# Editing a minibinder against a ribosomal protein acetyltransferase

The binder covers a surface where exposed tryptophan, isoleucine and leucine side chains lie among arginine-rich loops and helices. This surface belongs to ribosomal protein S18-alanine N-acetyltransferase from Planctomycetota.

Target sequence: MLRRRDPGCPTRQGGHVSSGQYQKQAVSVQIRWMIRRDMPEVLKIENASFEFNWTEEDFLACLRQRNCIGMVAEHENRVVGFMIYELHKTRLHILNFAVAPAFRRSAVGSQMIDKLVNKLSQQRRQEIVLEVRETNLVAQLFYFSQGFRATGVLRNHYSDSAEDAYVMQYRLDGEPAEPGMPVNRIAQY

Starting binder, 79 residues: QLPKISVEVTKNEFGDYYILVIIDGDFVKLPMGKNEESLEFKNGETSILAEKLSDDELKFSFYNPDGILFRILVVEVKN

The two are predicted to dock like this:
Amino acid sequence: MLRRRDPGCPTRQGGHVSSGQYQKQAVSVQIRWMIRRDMPEVLKIENASFEFNWTEEDFLACLRQRNCIGMVAEHENRVVGFMIYELHKTRLHILNFAVAPAFRRSAVGSQMIDKLVNKLSQQRRQEIVLEVRETNLVAQLFYFSQGFRATGVLRNHYSDSAEDAYVMQYRLDGEPAEPGMPVNRIAQY
Amino acid sequence: QLPKISVEVTKNEFGDYYILVIIDGDFVKLPMGKNEESLEFKNGETSILAEKLSDDELKFSFYNPDGILFRILVVEVKN
């Protein structure tokens, strides 16, 4: 098994989650591929979101791998969220995902997940998977709200705390497109 | 000044294309699925249209922020 990136865990599975207050108004973002110039803003979000941060070198090392892909959410010409994921044979694997604190509870995270879900059918992949710390209830509730379900436990997954990880999965599971419409064409935007 | 542009396209064993575009040292990397005939994306202020000419060749059209075409590259796919 190849060594995975573990630059100081936790796995950064942050997302948009309501804290039980009145929900903020959703903001509309443009989801685009991450470029190198985004790194200063991505690092600001990373550092504001996680106790154990990826460094710039960790992001760039991940992005040097052929199958590792970065996306950002942009609002008013600013990066307000980012995601790093890997393409595998049958699945997409979220490695890191965070939304800027000021934009949490504004539907940024859900828009980014929706974009990734649209990629599943286009590319004949069936599922999205991720790991989340057992203690990160906020992220777990967010992923449940997006249709993910817990499917397993990886014991002592995080090297910094020996903390377990929940494996969470979104499955496409053959939910059909609208009747009479070609699935391939509807999934391409 | 005309920007320096390089494009590399590789294909995996499942038929996915991986596109790397570098414009003046700034890069973007993205996948293109085997069922996609075209894909639009950006690298900074440059808009790019990738079009599949065949399984082994892709055409890239580059547009400035005003929407004016300023470069076309035809790129052979590598393994």
């Amino acid at each position: 098994m190849l060594r995975r990136r573990d630059p100081g865990c936790p796995t950064r599975q942050g997302g948009h989650v309501s804290s039980g207050q009145y929900q903020k108004q959703a903001v509309s973002v443009q989801i685009r591929w991450m470029i190198r110039r985004d790194m200063p803003e991505v690092l600001k979000i990373e550092n504001a979101s996680f106790e154990f941060n990826w460094t710039e070198e960790d992001f760039l090392a991940c992005l040097r791998q052929r199958n590792c892909i970065g996306m950002v959410a942009e609002h008013e010409n600013r990066v307000v969220g980012f995601m790093i994921y890997e393409l595998h044979k049958t699945r997409l694997h979220i490695l890191n995902f965070a939304v800027a604190p000021a934009f949490r509870r504004s539907a940024v995270g859900s828009q980014m997940i929706d974009k990734l879900v649209n990629k599943l059918s286009q590319q004949r992949r069936q599922e999205i998977v991720l790991e989340v710390r057992e203690t990160n209830l906020v992220a777990q509730l967010f992923y449940f709200s997006q249709g993910f379900r817990a499917t397993g436990v990886l014991r002592n997954h995080y090297s910094d705390s020996a903390e377990d990880a929940y494996v969470m999965q979104y499955r496409l599971d053959g939910e059909p497109a609208e009747p009479g419409m070609p699935v391939n064409r509807i999934a391409q935007y | 000044q005309l920007p320096k542009i390089s494009v590399e396209v590789t294909k995996n064993e499942f038929g996915d294309y991986y596109i790397l575009v570098i414009i003046d040292g700034d890069f973007v990397k993205l996948p293109m699925g085997k069922n996609e005939e075209s894909l639009e994306f950006k690298n900074g202020e440059t808009s790019i249209l990738a079009e599949k000419l065949s399984d082994d060749e892709l055409k890239f059209s580059f547009y400035n922020p005003d929407g004016i075409l300023f470069r076309i590259l035809v790129v052979e796919v590598k393994n």

The binder's third strand supplies most of the starting contacts, reaching from target Arg37 across Ile35 and Trp33 to Ile69. All structures and binding outcomes here are computer predictions, not measurements. Each mutant is compared with the parent sequence, meaning the best design up to that point.

## K11F and F27W

Q: Binder Lys11, in the first strand, grazes target Arg66, while Phe27, in the third, rests against target Arg36 and shares a backbone hydrogen bond with it. What do K11F and F27W do together?

A: Predicted binding is stronger, and both edits enter the parent sequence. Phe11 makes no lasting contact. Trp27 keeps the Arg36 contacts and adds target Ile35 and Leu63, although binder Asp26 loses its hydrogen bonds to the target backbone. The larger ring may explain the gain, but this pair does not separate the edits.

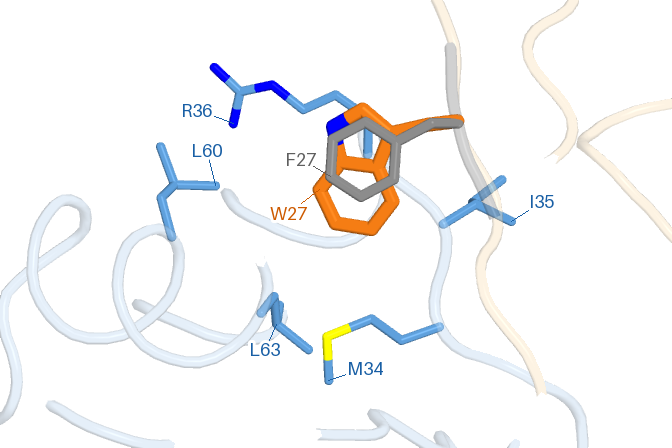
F27W beside target Ile35, Arg36 and Leu63, with the old side chain gray, the new one orange and target residues blue. Throughout, dashed lines are the polar contacts of just the one model drawn; the text follows the consensus of the predictions, so the two can differ.

## L30F

Q: Binder Leu30, in the third strand, lies against target Trp33. How does phenylalanine compare?

A: The mutant ranks lower, so leucine stays. Phe30 still meets Trp33, and the contacts do not explain the drop.

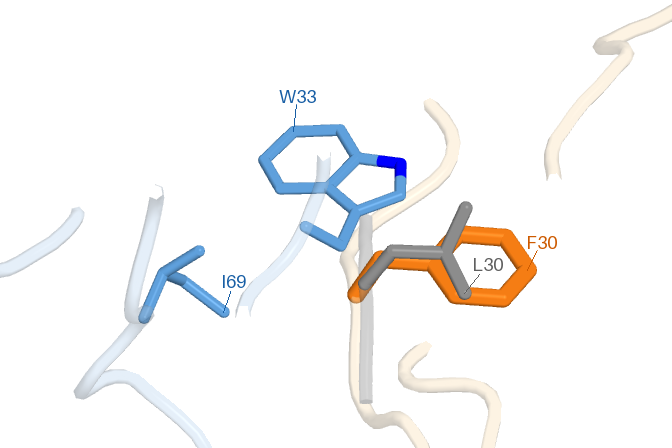
L30F near target Trp33 and Ile69.

## D26T and V28A

Q: In the binder's third strand, Asp26 forms a salt bridge with target Arg37, and Val28 touches target Ile35. What follows from D26T with V28A?

A: Predicted binding is far weaker, and neither edit is kept. No reliable bound arrangement emerges. Losing the charge pair, shrinking a hydrophobic contact, or both could be responsible.

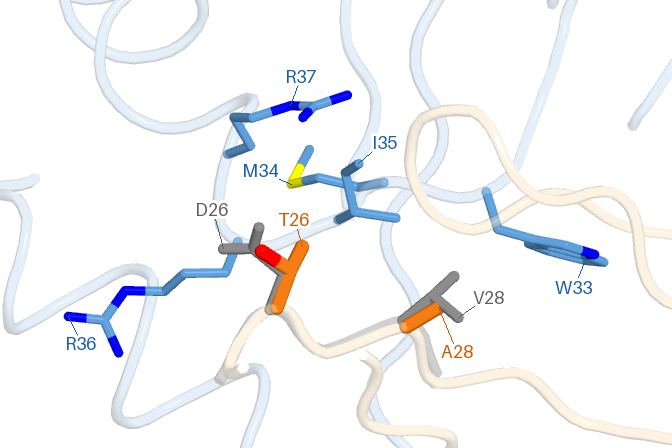
D26T and V28A with target Trp33, Ile35 and Arg37.

## P31M

Q: Binder Pro31, in the third strand, nestles against target Trp33, Ile69 and Leu87. What happens with methionine?

A: The edit is strongly disfavored by the calculation and is dropped. The binder cannot be placed with confidence. Methionine is also hydrophobic, so proline's compact shape or backbone restraint may be what matters.

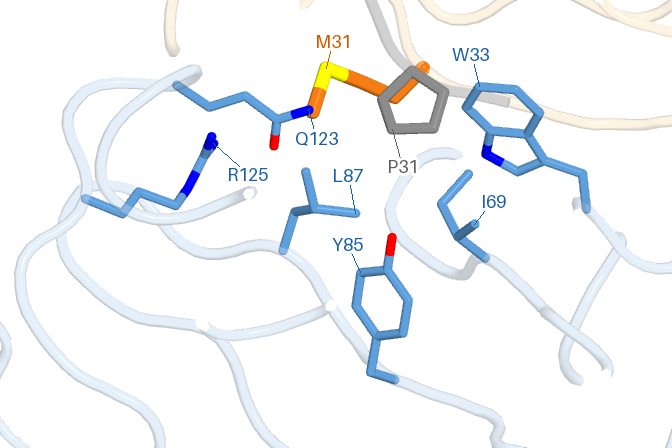
P31M among target Trp33, Ile69 and Leu87.

## F14H

Q: Binder Phe14 sits in a loop against target His88 and Lys89. How does histidine fare?

A: Predicted binding is essentially unchanged, and Phe14 stays. His14 touches only Lys89, suggesting that the His88 contact contributes little here.

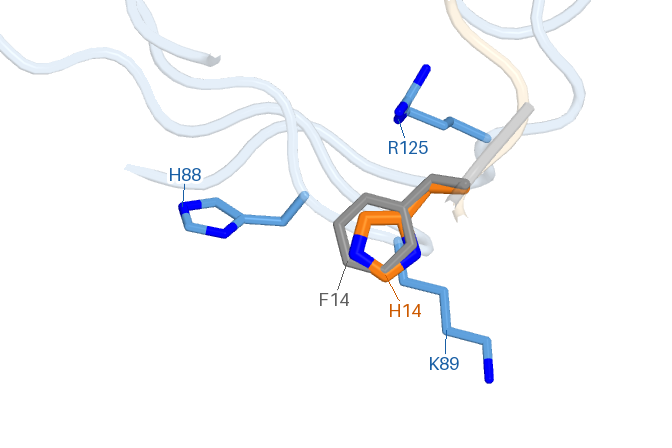
F14H beside target His88 and Lys89.

## D26L

Q: Binder Asp26 lies along target Arg37 and pairs with its charge. What does leucine do there?

A: It is predicted to weaken binding greatly, and aspartate is retained. The complex has no dependable geometry. Leucine is similar in size but uncharged and nonpolar, which points to a need for the carboxylate.

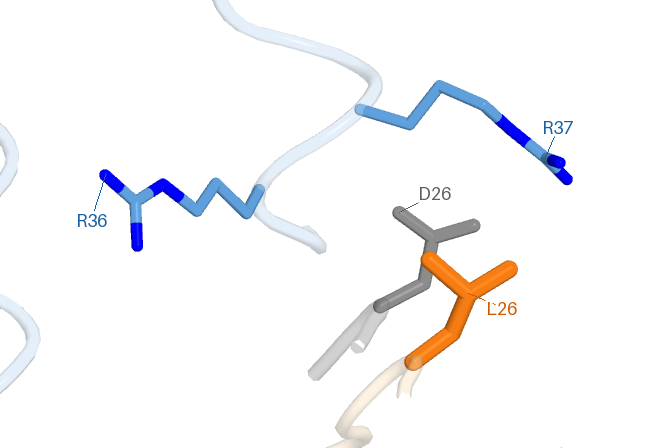
D26L next to target Arg36 and Arg37.

## K34P

Q: Binder Lys34, in a loop, has no persistent target contact. What is the effect of proline?

A: Predicted binding is improved, and K34P joins the parent sequence. Pro34 meets target Gln123 and Arg124, while binder Asn35 gains hydrogen bonds to Arg124 and the backbone of target Ser121. Proline may steady the loop, and removing a positive charge near arginine could also help.

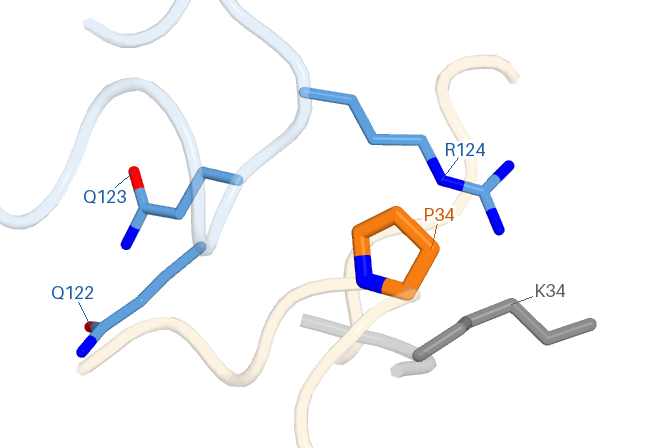
K34P near target Gln122, Gln123 and Arg124.

## D26Y and P31N

Q: Binder Asp26 bonds to the side chain and backbone of target Arg37, and Pro31 contacts target Trp33, Ile69 and Leu87. Where does D26Y with P31N rank?

A: It ranks far lower and is set aside. Tyr26 touches Arg37 without a salt bridge. Asn31 keeps Ile69 and hydrogen-bonds to target Gln123, but leaves Trp33 and Leu87. Binder Trp27 also loses its backbone bond to target Arg36, so either edit may unsettle the strand.

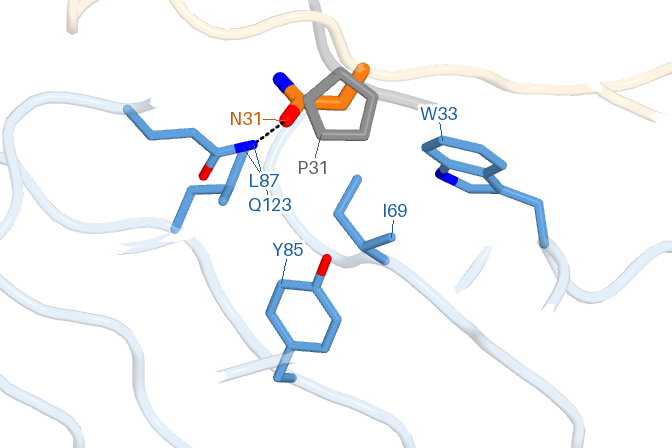
P31N with target Trp33, Ile69, Leu87 and Gln123.

## K29M and P34D

Q: Binder Lys29, in the third strand, hydrogen-bonds to the backbone of target Leu63, Gln65 and Cys68, while Pro34 touches target Gln123 and Arg124. What comes of K29M with P34D?

A: Predicted binding is sharply reduced, leaving the parent sequence as it was. Met29 touches Leu63 but cannot donate lysine's hydrogen bonds. Asp34 forms a salt bridge with Arg124, and binder Asn35 loses its bond to target Ser121. The lost bonds plausibly outweigh the new charge pair, though neither edit is tested alone.

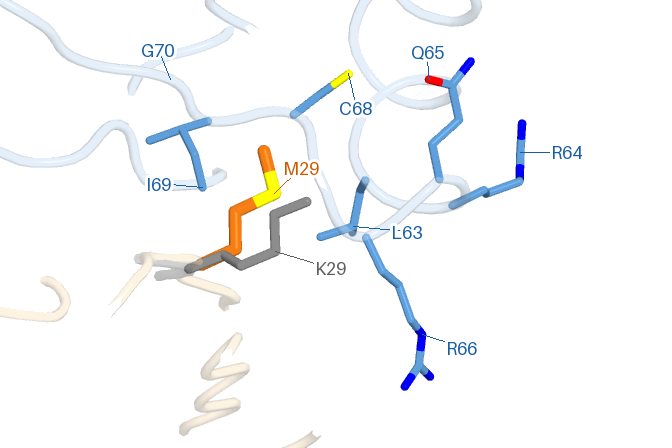
K29M beside target Leu63, Gln65 and Cys68.

## Y18I

Q: Binder Tyr18, in the second strand, rests on target Arg66, Asn67 and Ile69. How does isoleucine compare?

A: Predicted binding is much stronger, and Y18I is carried forward. Ile18 touches only Arg66, but binder Asn12 now lies against Arg66 too, and both Asn12 and its neighbor Glu13 hydrogen-bond to Asn67. The smaller side chain, well suited to a strand, may let these residues approach the target loop.

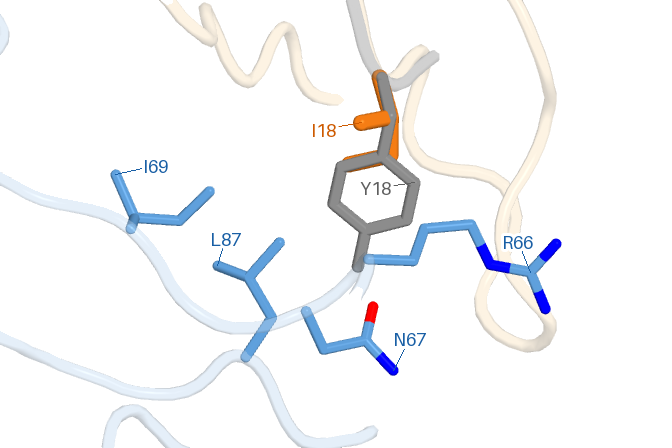
Y18I near target Arg66, Asn67 and Ile69.

## I18E

Q: Binder Ile18 leans on target Arg66. What happens with glutamate?

A: The mutant ranks far lower, so isoleucine remains. Glu18 forms a salt bridge with Arg66, and binder Thr10 gains a hydrogen bond to it. However, binder Asn12 leaves Arg66, and Asn12 and Glu13 lose their bonds to target Asn67. That network, also absent with tyrosine, appears more valuable than the added charge pair.

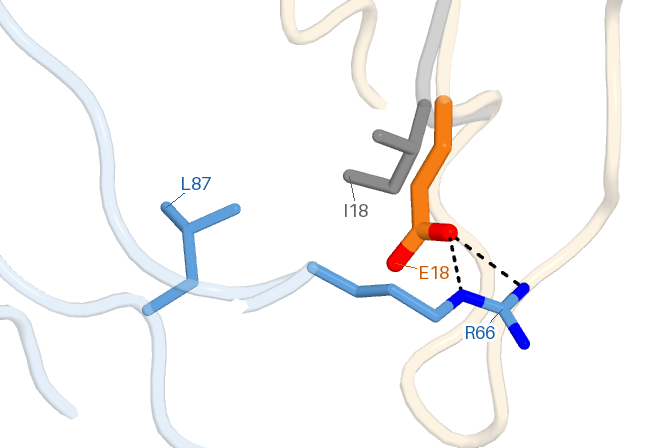
I18E with target Arg66 and Leu87.

## F14N and N43Q

Q: Binder Phe14 now covers target Leu87, His88 and Lys89, and Asn43, in another loop, touches target Arg32. What do F14N and N43Q do?

A: The pair is disfavored by the calculation and is not kept. Asn14 loses Leu87, while Gln43 leaves Arg32 and only brushes target Ile35. Either loss could account for the result, despite added contacts with target Gln122 and Gln123 elsewhere.

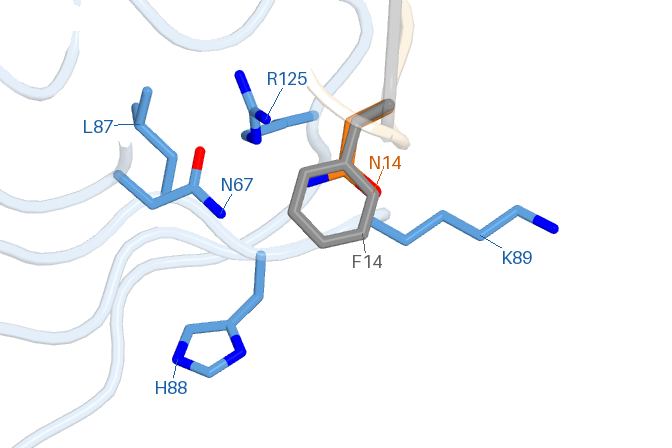
F14N beside target Leu87, His88 and Lys89.

## N35G

Q: Binder Asn35, in a loop, lies against target Arg124. What is the effect of glycine?

A: Predicted binding stays about level, and Asn35 remains. Gly35 merely skims target Gln122 and Arg124, so the side chain seems dispensable in this parent sequence.

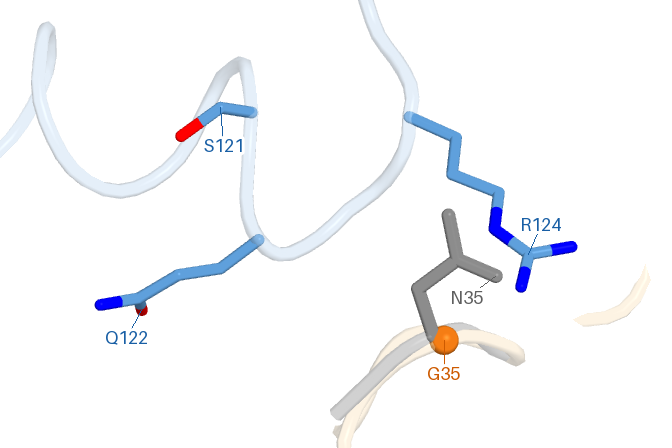
N35G near target Ser121, Gln122 and Arg124.

## F11K

Q: Binder Phe11 now hydrogen-bonds to target Arg66 through its backbone. What does a return to lysine do?

A: The mutant ranks about the same and is not adopted. The backbone bond persists, though binder Asp26 loses its packing against target Arg37. This suggests that F27W supplied the gain in the first mutant.

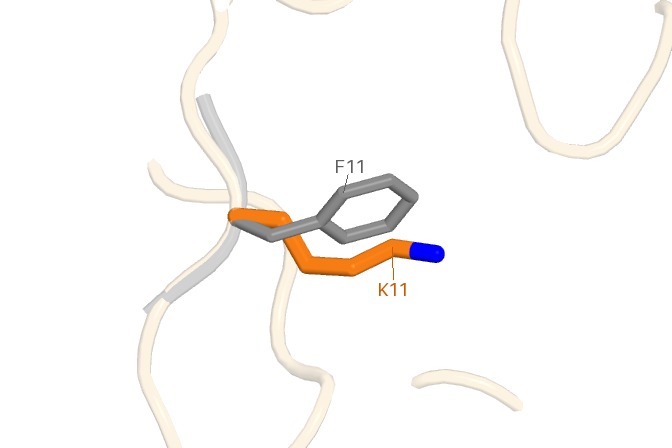
F11K, with no target residue close enough to be drawn.

## F11R

Q: Binder Phe11 reaches target Arg66 through its main chain. How does arginine fare in its place?

A: Predicted binding is practically unchanged, so Phe11 stays. Arg11 makes the same bond, which presumably needs no particular side chain. Binder Glu36 loses a salt bridge with target Lys119 at no evident cost.

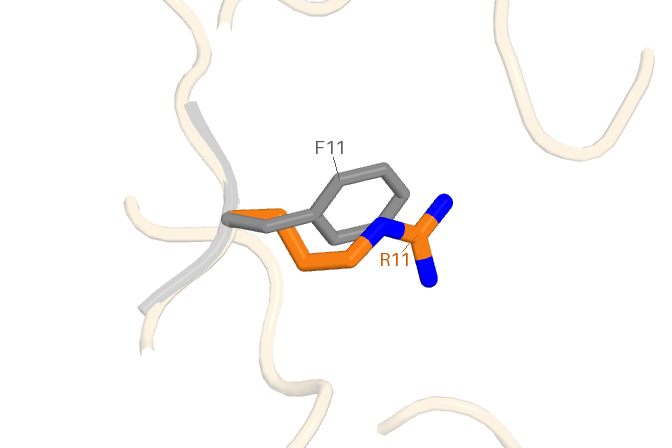
F11R, shown without target residues because none is near enough.

## F14Y

Q: Binder Phe14 contacts target Leu87, His88 and Lys89. What follows from tyrosine?

A: The calculation neither favors nor disfavors it, and phenylalanine is retained. Tyr14 touches the same residues, and its hydroxyl appears to add little.

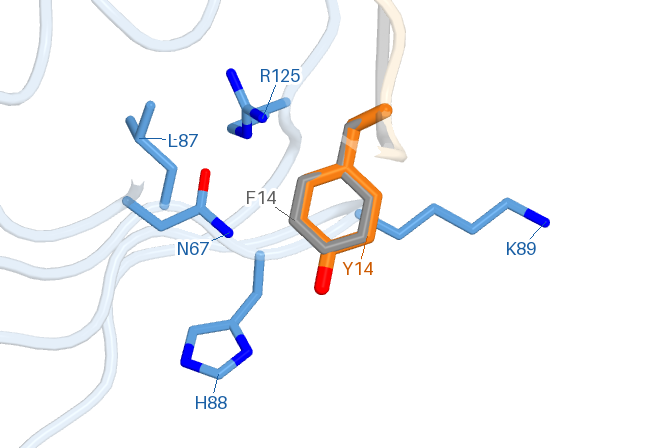
F14Y against target Leu87, His88 and Lys89.

## The edits taken together

The best design overall carries K11F, Y18I, F27W and K34P, and its predicted binding is far stronger than that of the starting binder.

Final sequence: QLPKISVEVTFNEFGDYIILVIIDGDWVKLPMGPNEESLEFKNGETSILAEKLSDDELKFSFYNPDGILFRILVVEVKN

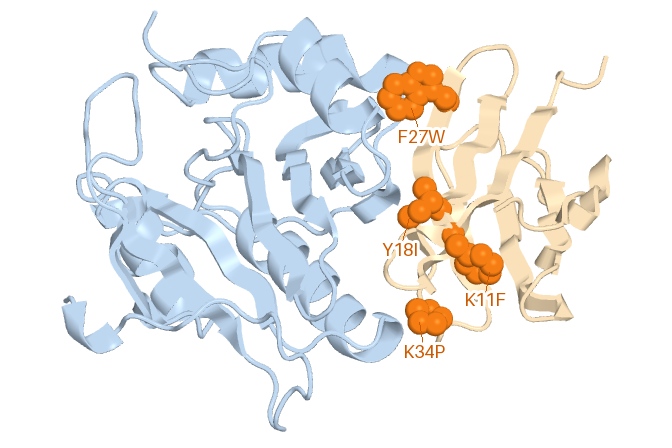
The whole final complex, with the target pale blue, the binder pale orange and side chains that differ from the start as orange spheres.

## What this target wants from a binder

The predictions favor a third strand that combines polar anchors with hydrophobic packing. Binder Asp26 pairs with target Arg37, Lys29 donates hydrogen bonds to the target backbone, and Trp27 spreads over target Arg36, Leu60 and Leu63. Binder Val28, Leu30 and the compact Pro31 cover the patch formed by target Trp33, Ile35 and Ile69. The evidence for positions 27, 28 and 29 comes from paired edits.

Elsewhere on the binder, the predictions favor isoleucine at 18, with Asn12 and Glu13 reaching target Asn67. They also favor proline at 34, perhaps for loop shape, since its direct contacts do not persist in the final complex. Position 14 accepts each aromatic ring tried, and positions 11 and 35 tolerate the substitutions tested.

The calculations argue against removing the acid at 26, replacing Pro31, or placing phenylalanine at 30 or glutamate at 18. Even on this arginine-rich surface, a new salt bridge is not predicted to help in the mutants that also lose existing hydrogen bonds.